# Editing a nanobody against a Sphingomonadales glyoxalase

The target is a glyoxalase from Sphingomonadales: MALVRPFLPAKDFAQSRAFYEAIGFILVYADADLAIYDYEGAGILLQNYYVEDWAGNSMLQLFVRDLDDWWQRTATLAERFGVRLPTAPEMKPWGLRVGMLVDPAGVLWHVCENVPASD

The starting binder is a nanobody, numbered sequentially along its chain: QVQLVESGGGLVQAGGSLRLSCAASGSISSLAMMGWYRQAPGKQRELVAAINDKGSIEYGDFVKGRFTISRGNAKNTVYLQMNSLSVEDTAVYYCAAAESRDIGNYRLYWGQGTQVTVSS

Modelled complex:
Amino acid sequence: MALVRPFLPAKDFAQSRAFYEAIGFILVYADADLAIYDYEGAGILLQNYYVEDWAGNSMLQLFVRDLDDWWQRTATLAERFGVRLPTAPEMKPWGLRVGMLVDPAGVLWHVCENVPASD
Amino acid sequence: QVQLVESGGGLVQAGGSLRLSCAASGSISSLAMMGWYRQAPGKQRELVAAINDKGSIEYGDFVKGRFTISRGNAKNTVYLQMNSLSVEDTAVYYCAAAESRDIGNYRLYWGQGTQVTVSS
Repeated sequence: MALVRPFLPAKDFAQSRAFYEAIGFILVYADADLAIYDYEGAGILLQNYYVEDWAGNSMLQLFVRDLDDWWQRTATLAERFGVRLPTAPEMKPWGLRVGMLVDPAGVLWHVCENVPASD
Repeated sequence: QVQLVESGGGLVQAGGSLRLSCAASGSISSLAMMGWYRQAPGKQRELVAAINDKGSIEYGDFVKGRFTISRGNAKNTVYLQMNSLSVEDTAVYYCAAAESRDIGNYRLYWGQGTQVTVSS
């Protein structure tokens, strides 16, 4: 079984760590150079390492069970972290509801409603 | 498989202390981190304290020196000493452990939670 765990950049490591904790990611492991975070099996490897071109062209998608409920955790992100104001969820032409947020290093996230598993 | 069992929760007056314990059993040799999270009604689960397999410790910002995490000699038990408790500390406290085989190849385990209630 194949599995992808993205490495993500951090310009200010402590700030980026606080950002992911604020949106509900669970700390798996941390040291001075690396923090591993999990959201319901979706894992990221946050590096204390930053390359502007890599960060600015990085984009990820997170599927959640209840996007309206999940989205409540974004209310103070711009104020707390100086990030771009999150774009509230809306239906996209391809049939998913998507909210958008940018982390402190410039990584773009699409947060989408989780599609129920087929029986 | 790892099982986690918490103990030590309960009702305490503001300003008081509690000591939480968590015992891990099963395949514990690969645990890279153990710690505590808490969740109050209507809030998301948040880090209280964690200790990794090299002894490095993390605390949530709200702890402000009031809590101390420690690990037993056999590395299968973690403790959380909670002092100077306030009403804002009322929550269910969950023991957590991370099994790690390689960077990015991990599994999280959770205890059932123990209620801490701080009365004013």

All structures and binding effects described here come from computation, not from measurement.

## The CDR loops and the target strand around Val28

The first candidate makes the edit Y106N in CDR3. The binder's Tyr106 rests against target Arg5, Val28, Ile36, Asp38 and Gly43, and hydrogen-bonds to Asp38. Modelled in complex with the target, the variant is seemingly a far weaker binder than the starting design, which remains the parent sequence. No reliable pose emerges, so new contacts cannot be described. Asparagine is probably too small and polar to cover the surface under the ring.

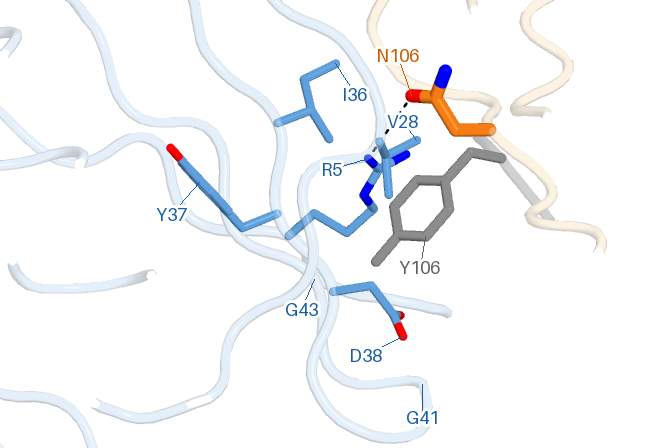
Y106N is shown with the old side chain in gray, the new one in orange, and target residues including Arg5, Ile36 and Asp38 in blue. In every panel, a dashed line is a polar contact in that particular model; the description keeps to bonds found in a majority of the models.

In CDR1, M33F replaces a methionine that lies against target Leu27, Val28 and Tyr29. Relative to the parent sequence, the edit is predicted to disfavor complex formation, and it is dropped. Phenylalanine meets the same residues, while binder Glu58 gains contact with target Ala30 and binder Leu108 loses target Ile26. In this setting, the rigid ring may fit only at some cost elsewhere.

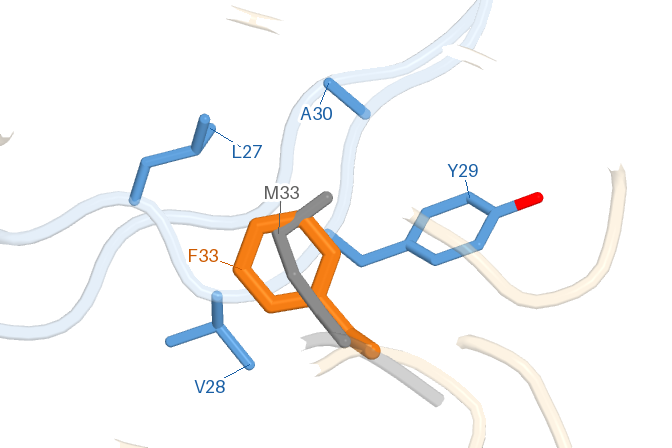
M33F is shown beside target Leu27, Val28, Tyr29 and Ala30.

The next candidate combines M33D with N52Y. Binder Met33 covers target Leu27 through Tyr29, while Asn52 in CDR2 touches target Tyr29 and hydrogen-bonds to the backbone of Ala30. The variant is expected to lose affinity, and neither edit is kept. Its placement on the target is uncertain. Burying a charge or losing the backbone bond could each be costly, but their effects cannot be separated here.

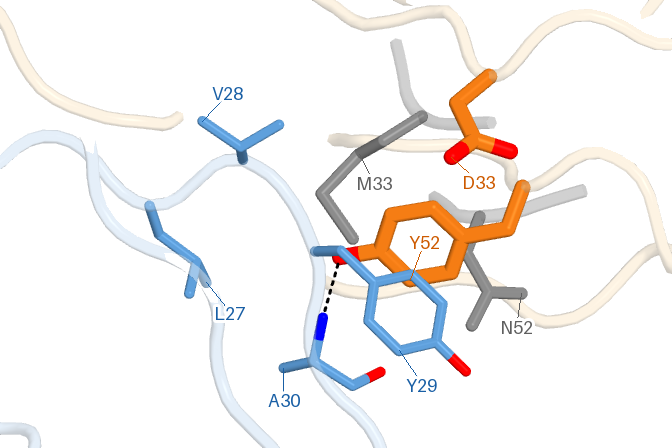
M33D and N52Y appear with the target stretch from Leu27 to Ala30.

D53N removes the charge from a CDR2 aspartate that only grazes target Tyr29. The edit has a roughly neutral influence on predicted binding, so the parent sequence stays as it is. Asn53 is just as peripheral. Binder Lys54 gains a salt bridge to target Asp31, though with no evident net benefit.

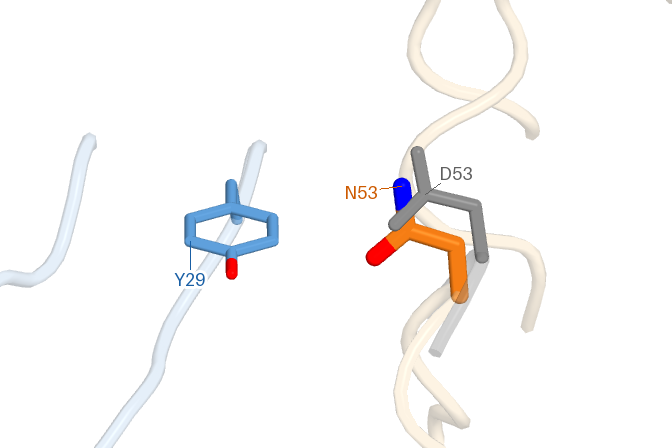
D53N is shown near target Tyr29.

Y106F removes only the hydroxyl of binder Tyr106, which hydrogen-bonds to target Asp38 and lies among Arg5, Val28, Ile36 and Gly43. Carrying Y106F, the nanobody is predicted to bind more weakly than the parent sequence, so tyrosine stays. The model does not settle on a dependable pose. The hydroxyl seems useful in this arrangement, and the milder loss than with asparagine suggests that the ring contributes too.

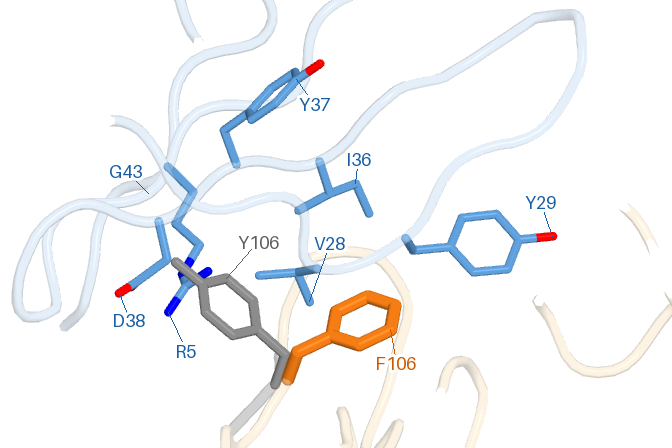
Y106F is shown among target residues including Arg5, Val28, Ile36 and Asp38.

N52R puts a long, charged side chain where binder Asn52 meets target Tyr29 and bonds to the Ala30 backbone. Think of N52R as a large downgrade to predicted binding, and one that is left behind. There is no trustworthy pose to inspect. Arginine plausibly overshoots a site where a short amide can reach the target's main chain.

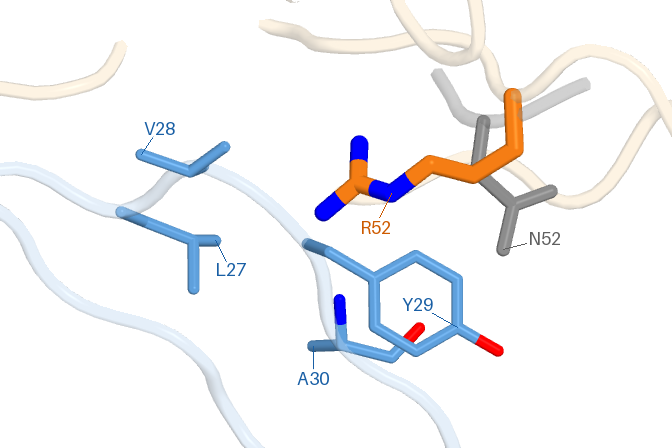
N52R appears beside target Leu27, Val28, Tyr29 and Ala30.

## Around target Arg17 and Tyr29

E58D shortens a CDR2 glutamate that forms a salt bridge with target Arg17. In the modelled complex, the variant is seemingly a stronger binder, and it becomes the parent sequence. Asp58 keeps the bridge and also touches target Leu27, while binder Tyr106 loses contact with target Gly43. Having the same charge on a shorter, less flexible side chain may allow a snugger fit.

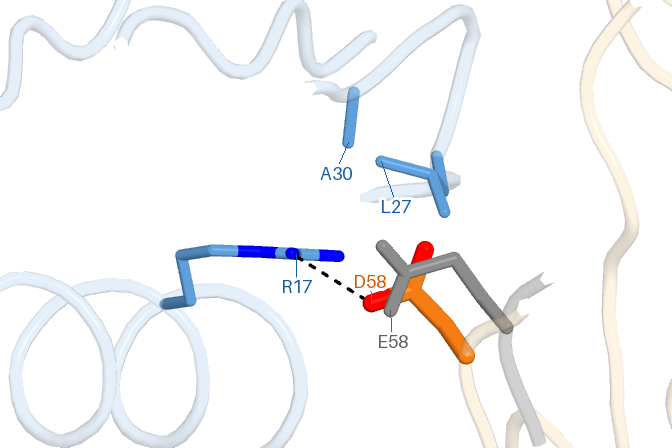
E58D is shown with target Arg17, Leu27 and Ala30.

A98M and S100M come together in CDR3, where Ala98 touches target Val28 and Ser100 has no lasting contact. Relative to the parent sequence, the pair is predicted to favor complex formation, and both edits are carried forward. Met98 reaches target Val28, Tyr29 and Ile36, and Met100 leans on Tyr29.

The pose also shifts. Binder Leu47 meets target Leu27, and binder Gln44 loses its hydrogen bond to the backbone of target Ala22. Binder Tyr106 gives up target Val28 and the hydrogen bond to Asp38, gaining contact with target Leu45 and a backbone hydrogen bond to Arg5. Fuller coverage of the hydrophobic patch is a likely explanation, but neither methionine can take the credit alone.

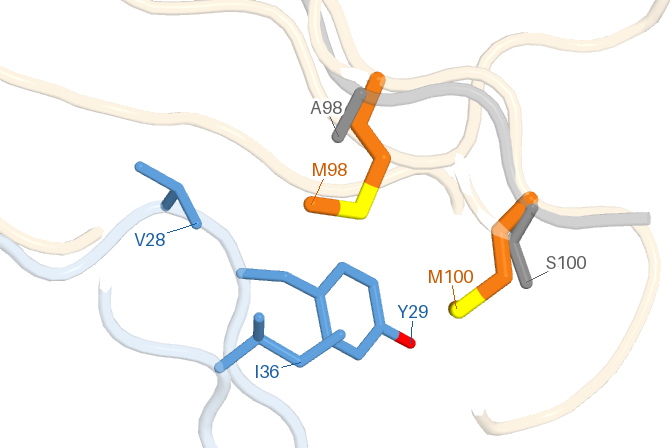
A98M and S100M are shown with target Val28, Tyr29 and Ile36, with the old binder laid onto the new pose.

M98F places an aromatic ring where binder Met98 spans target Val28, Tyr29 and Ile36. The variant is expected to suffer a large loss of affinity, so methionine stays. Phe98 has the same partners, but binder Met33 loses target Val28. A flexible chain can probably follow this surface where a broad ring crowds its neighbors. Touching the same residues does not guarantee the same fit.

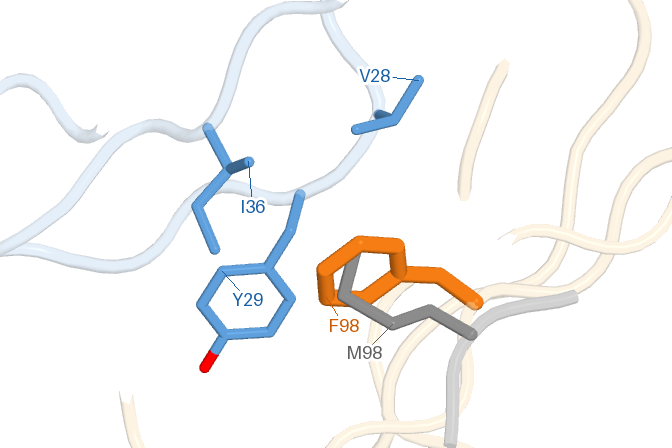
M98F is shown against target Val28, Tyr29 and Ile36.

Another candidate pairs M33L with E99V. Binder Met33 now touches target Val28 and Tyr29, while Glu99 in CDR3 has no regular partner on the target. Together the edits disfavor binding in the prediction, and both are discarded. Leu33 retains the methionine's contacts, Val99 remains unengaged, and binder Leu47 loses target Leu27. That loss may contribute, although either edit could be responsible.

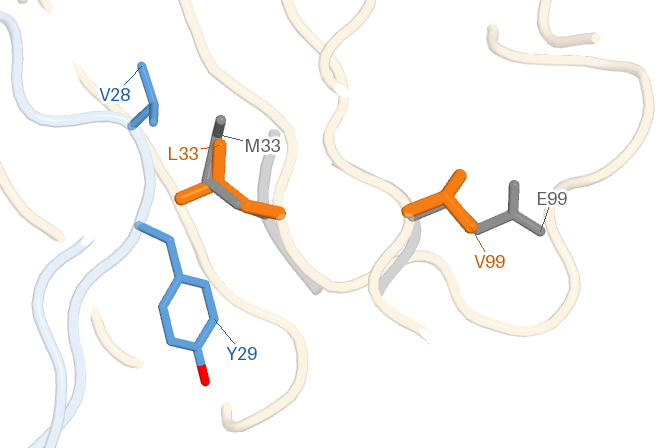
M33L and E99V appear with target Val28 and Tyr29.

M33F is now tried on the updated parent sequence, with binder Met33 against target Val28 and Tyr29. Carrying it, the nanobody is predicted to bind about as well as before, and the edit is not adopted. Phe33 keeps those contacts and adds target Ala30. The same edit is unfavorable in the starting design, so the intervening changes may have made room for the ring.

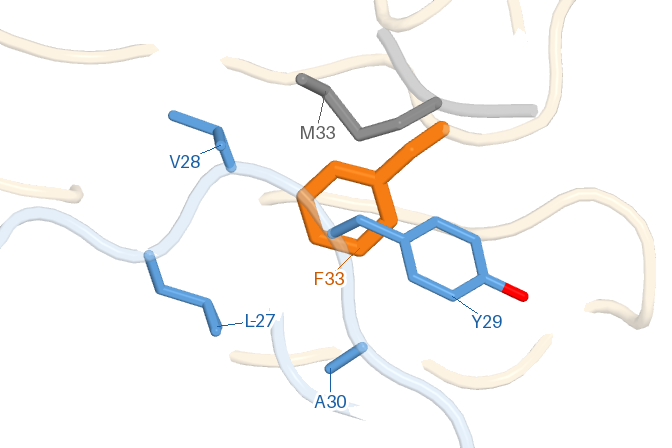
M33F is shown alongside the target segment from Leu27 to Ala30.

## CDR2, the target loop at Asp31 and the CDR3 flank

S56F enlarges a CDR2 serine that makes no sustained contact with the target. Think of S56F as an upgrade to predicted binding, which enters the parent sequence. Phe56 lies against target Asp31 and Ala32, and binder Lys54 now nestles against Asp31 too. Binder Gln44 loses a hydrogen bond to target Arg73, and binder Tyr106 loses target Leu45. The ring probably outweighs these losses by covering surface that serine cannot reach.

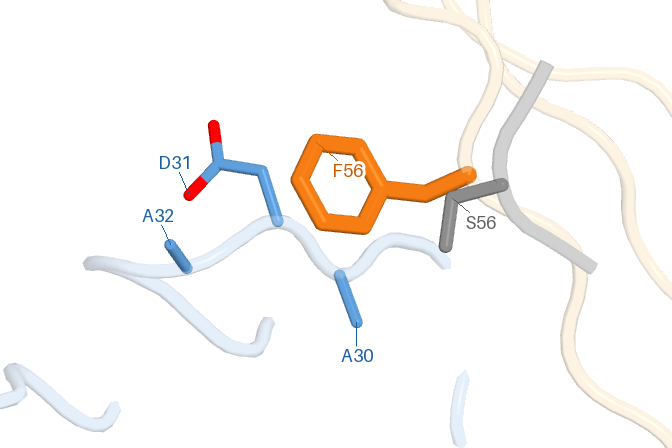
S56F is shown beside target Ala30, Asp31 and Ala32.

The next candidate joins M33D to N52I. Binder Met33 contacts target Val28, and binder Asn52 still touches target Tyr29 and bonds to the Ala30 backbone. As modelled, the variant is seemingly a far weaker binder, and it is set aside. Its pose is too uncertain to read. Aspartate brings charge to a hydrophobic spot and the isoleucine side chain cannot hydrogen-bond, so either or both could be at fault.

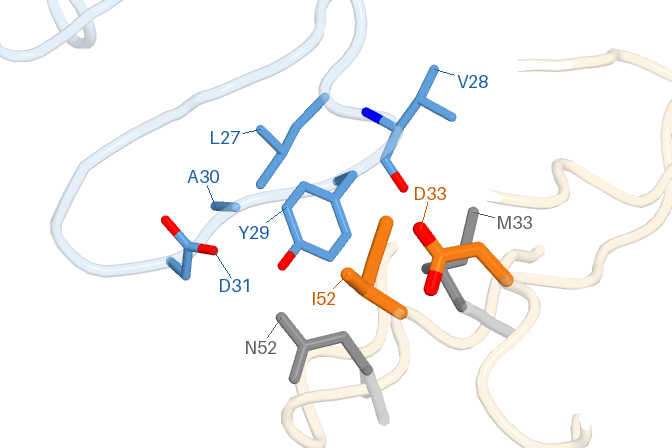
M33D and N52I appear with the target stretch from Leu27 to Asp31.

R107E reverses the charge of a CDR3 arginine that has no persistent contact with the target. Relative to the parent sequence, the edit seems to leave computed complex formation essentially unaffected, and arginine is retained. Glu107 does not engage the target either, which probably explains the tolerance.

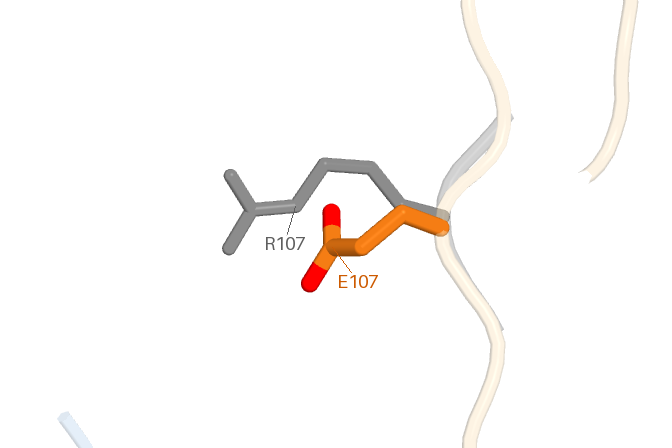
R107E is shown with no target residue close enough to be drawn.

K54D also reverses a charge, at a CDR2 lysine that lies against target Asp31 and forms a salt bridge with it. This variant is expected to lose a great deal of affinity, so lysine stays. Asp54 has no stable hold on the target. Binder Met33 trades target Val28 for Leu27, Tyr29 and Ala30, while framework Arg45 and Leu47 lose target Ile26 and Leu27, respectively. Turning attraction into repulsion likely unsettles the wider interface.

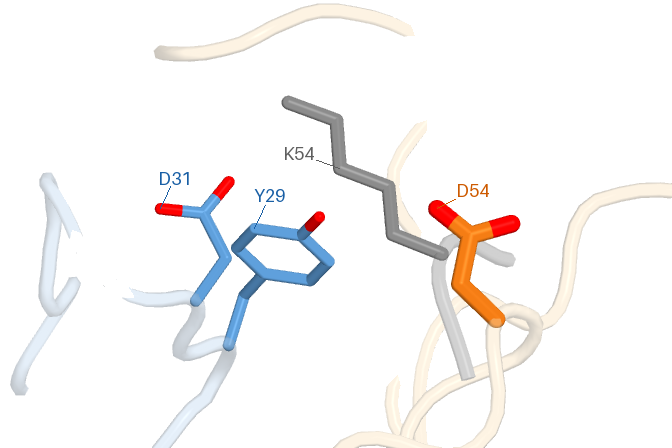
K54D is shown with target Tyr29 and Asp31.

N52H substitutes a polar ring for the binder asparagine that touches target Tyr29 and bonds to the Ala30 backbone. This edit within the binding region is predicted to disfavor binding and is not kept. His52 still meets Tyr29 but lacks the backbone bond, while binder Gln44 regains its hydrogen bond to target Arg73. Polarity alone appears insufficient at position 52, where the amide's length and geometry probably matter.

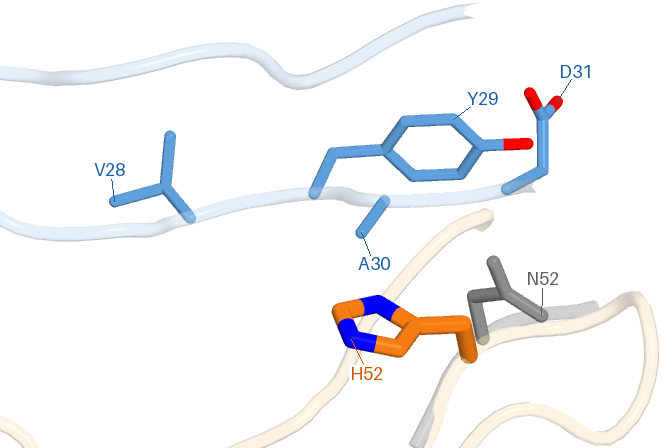
N52H appears beside target Val28, Tyr29, Ala30 and Asp31.

Y106L changes the binder tyrosine that now rests on target Arg5 and Ile36 and makes a backbone hydrogen bond to Arg5. Carrying Y106L, the nanobody is predicted to be a far weaker binder than the parent sequence, which is retained. Leu106 touches the same residues without the hydrogen bond, and binder Lys54 loses target Asp31, salt bridge included. Binder Met33 moves from target Val28 to Tyr29 and Ala30, which binder Phe56 also reaches. The tyrosine may help position CDR3 and, through it, the rest of the binder.

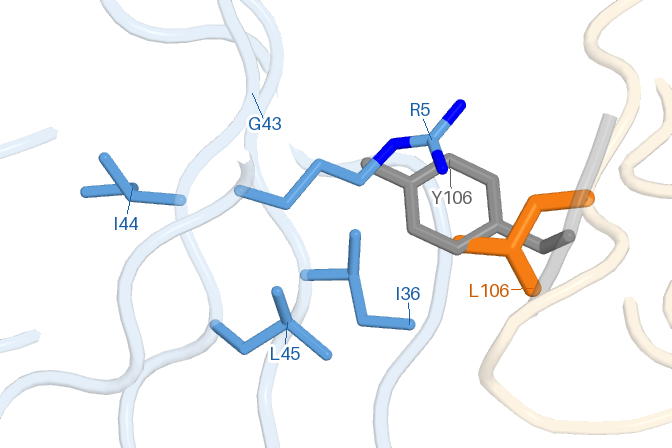
Y106L is shown among target residues including Arg5, Ile36 and Leu45.

D53L puts a hydrophobic side chain in place of binder Asp53, which only brushes target Tyr29. Think of D53L as a downgrade to predicted binding, so aspartate remains. Leu53 finds no consistent partner, and the contacts do not explain the loss. Since asparagine is tolerated in the starting design, this part of CDR2 may simply prefer a small polar residue.

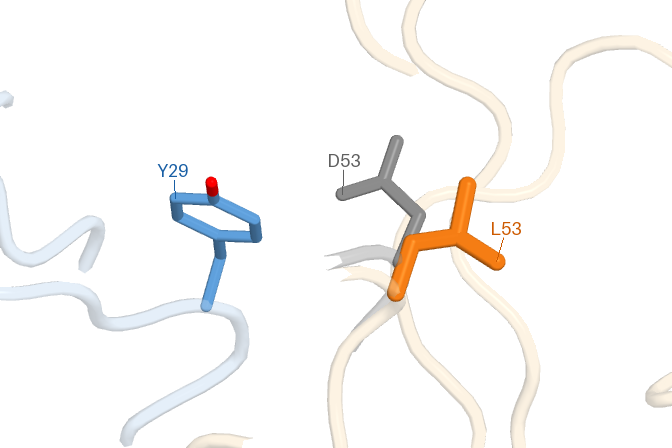
D53L is shown near target Tyr29.

## The interface as a whole

The best design carries S56F, E58D, A98M and S100M. It is predicted to bind far better than the starting nanobody, and its interface is modelled with confidence.

Its sequence is: QVQLVESGGGLVQAGGSLRLSCAASGSISSLAMMGWYRQAPGKQRELVAAINDKGFIDYGDFVKGRFTISRGNAKNTVYLQMNSLSVEDTAVYYCAAMEMRDIGNYRLYWGQGTQVTVSS

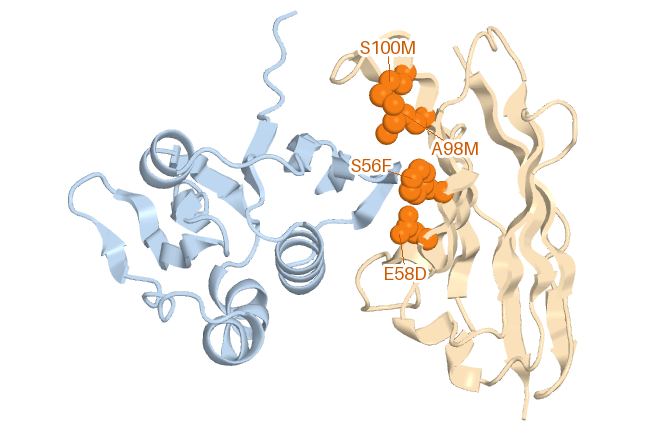
The whole final complex is shown with the target in pale blue, the binder in pale orange, and the side chains that differ from the start as orange spheres.

The predictions favor a binder that covers the target strand from Ile26 to Tyr29, along with nearby Ile36, with adaptable hydrophobic side chains. Binder Met33, Met98 and Met100 fill this role, helped by Ala32 and Leu108. Framework Tyr37, Arg45 and Leu47 cover target Ile26 and Leu27, with Tyr37 bonding to the Leu27 backbone. In CDR3, tyrosine is preferred over every replacement tried at position 106. It joins Gly104 in making backbone hydrogen bonds to target Arg5, while binder Ile103 sits on target Phe7 and Leu34.

In CDR2, the predictions favor precise polar partners: a short amide at position 52 for the backbone of target Ala30, a positive charge at 54 for target Asp31, and a short acid at 58 for target Arg17. An aromatic ring at 56 extends the interface over target Asp31 and Ala32.

They argue against a ring at binder position 98, an acid at 54, larger residues at 52 and leucine at 53. Aspartate at 33 is suspect, though it appears only alongside other edits. Charge seems to count most where it has a partner, since reversing it is predicted to be very costly at binder Lys54 and about neutral at Arg107.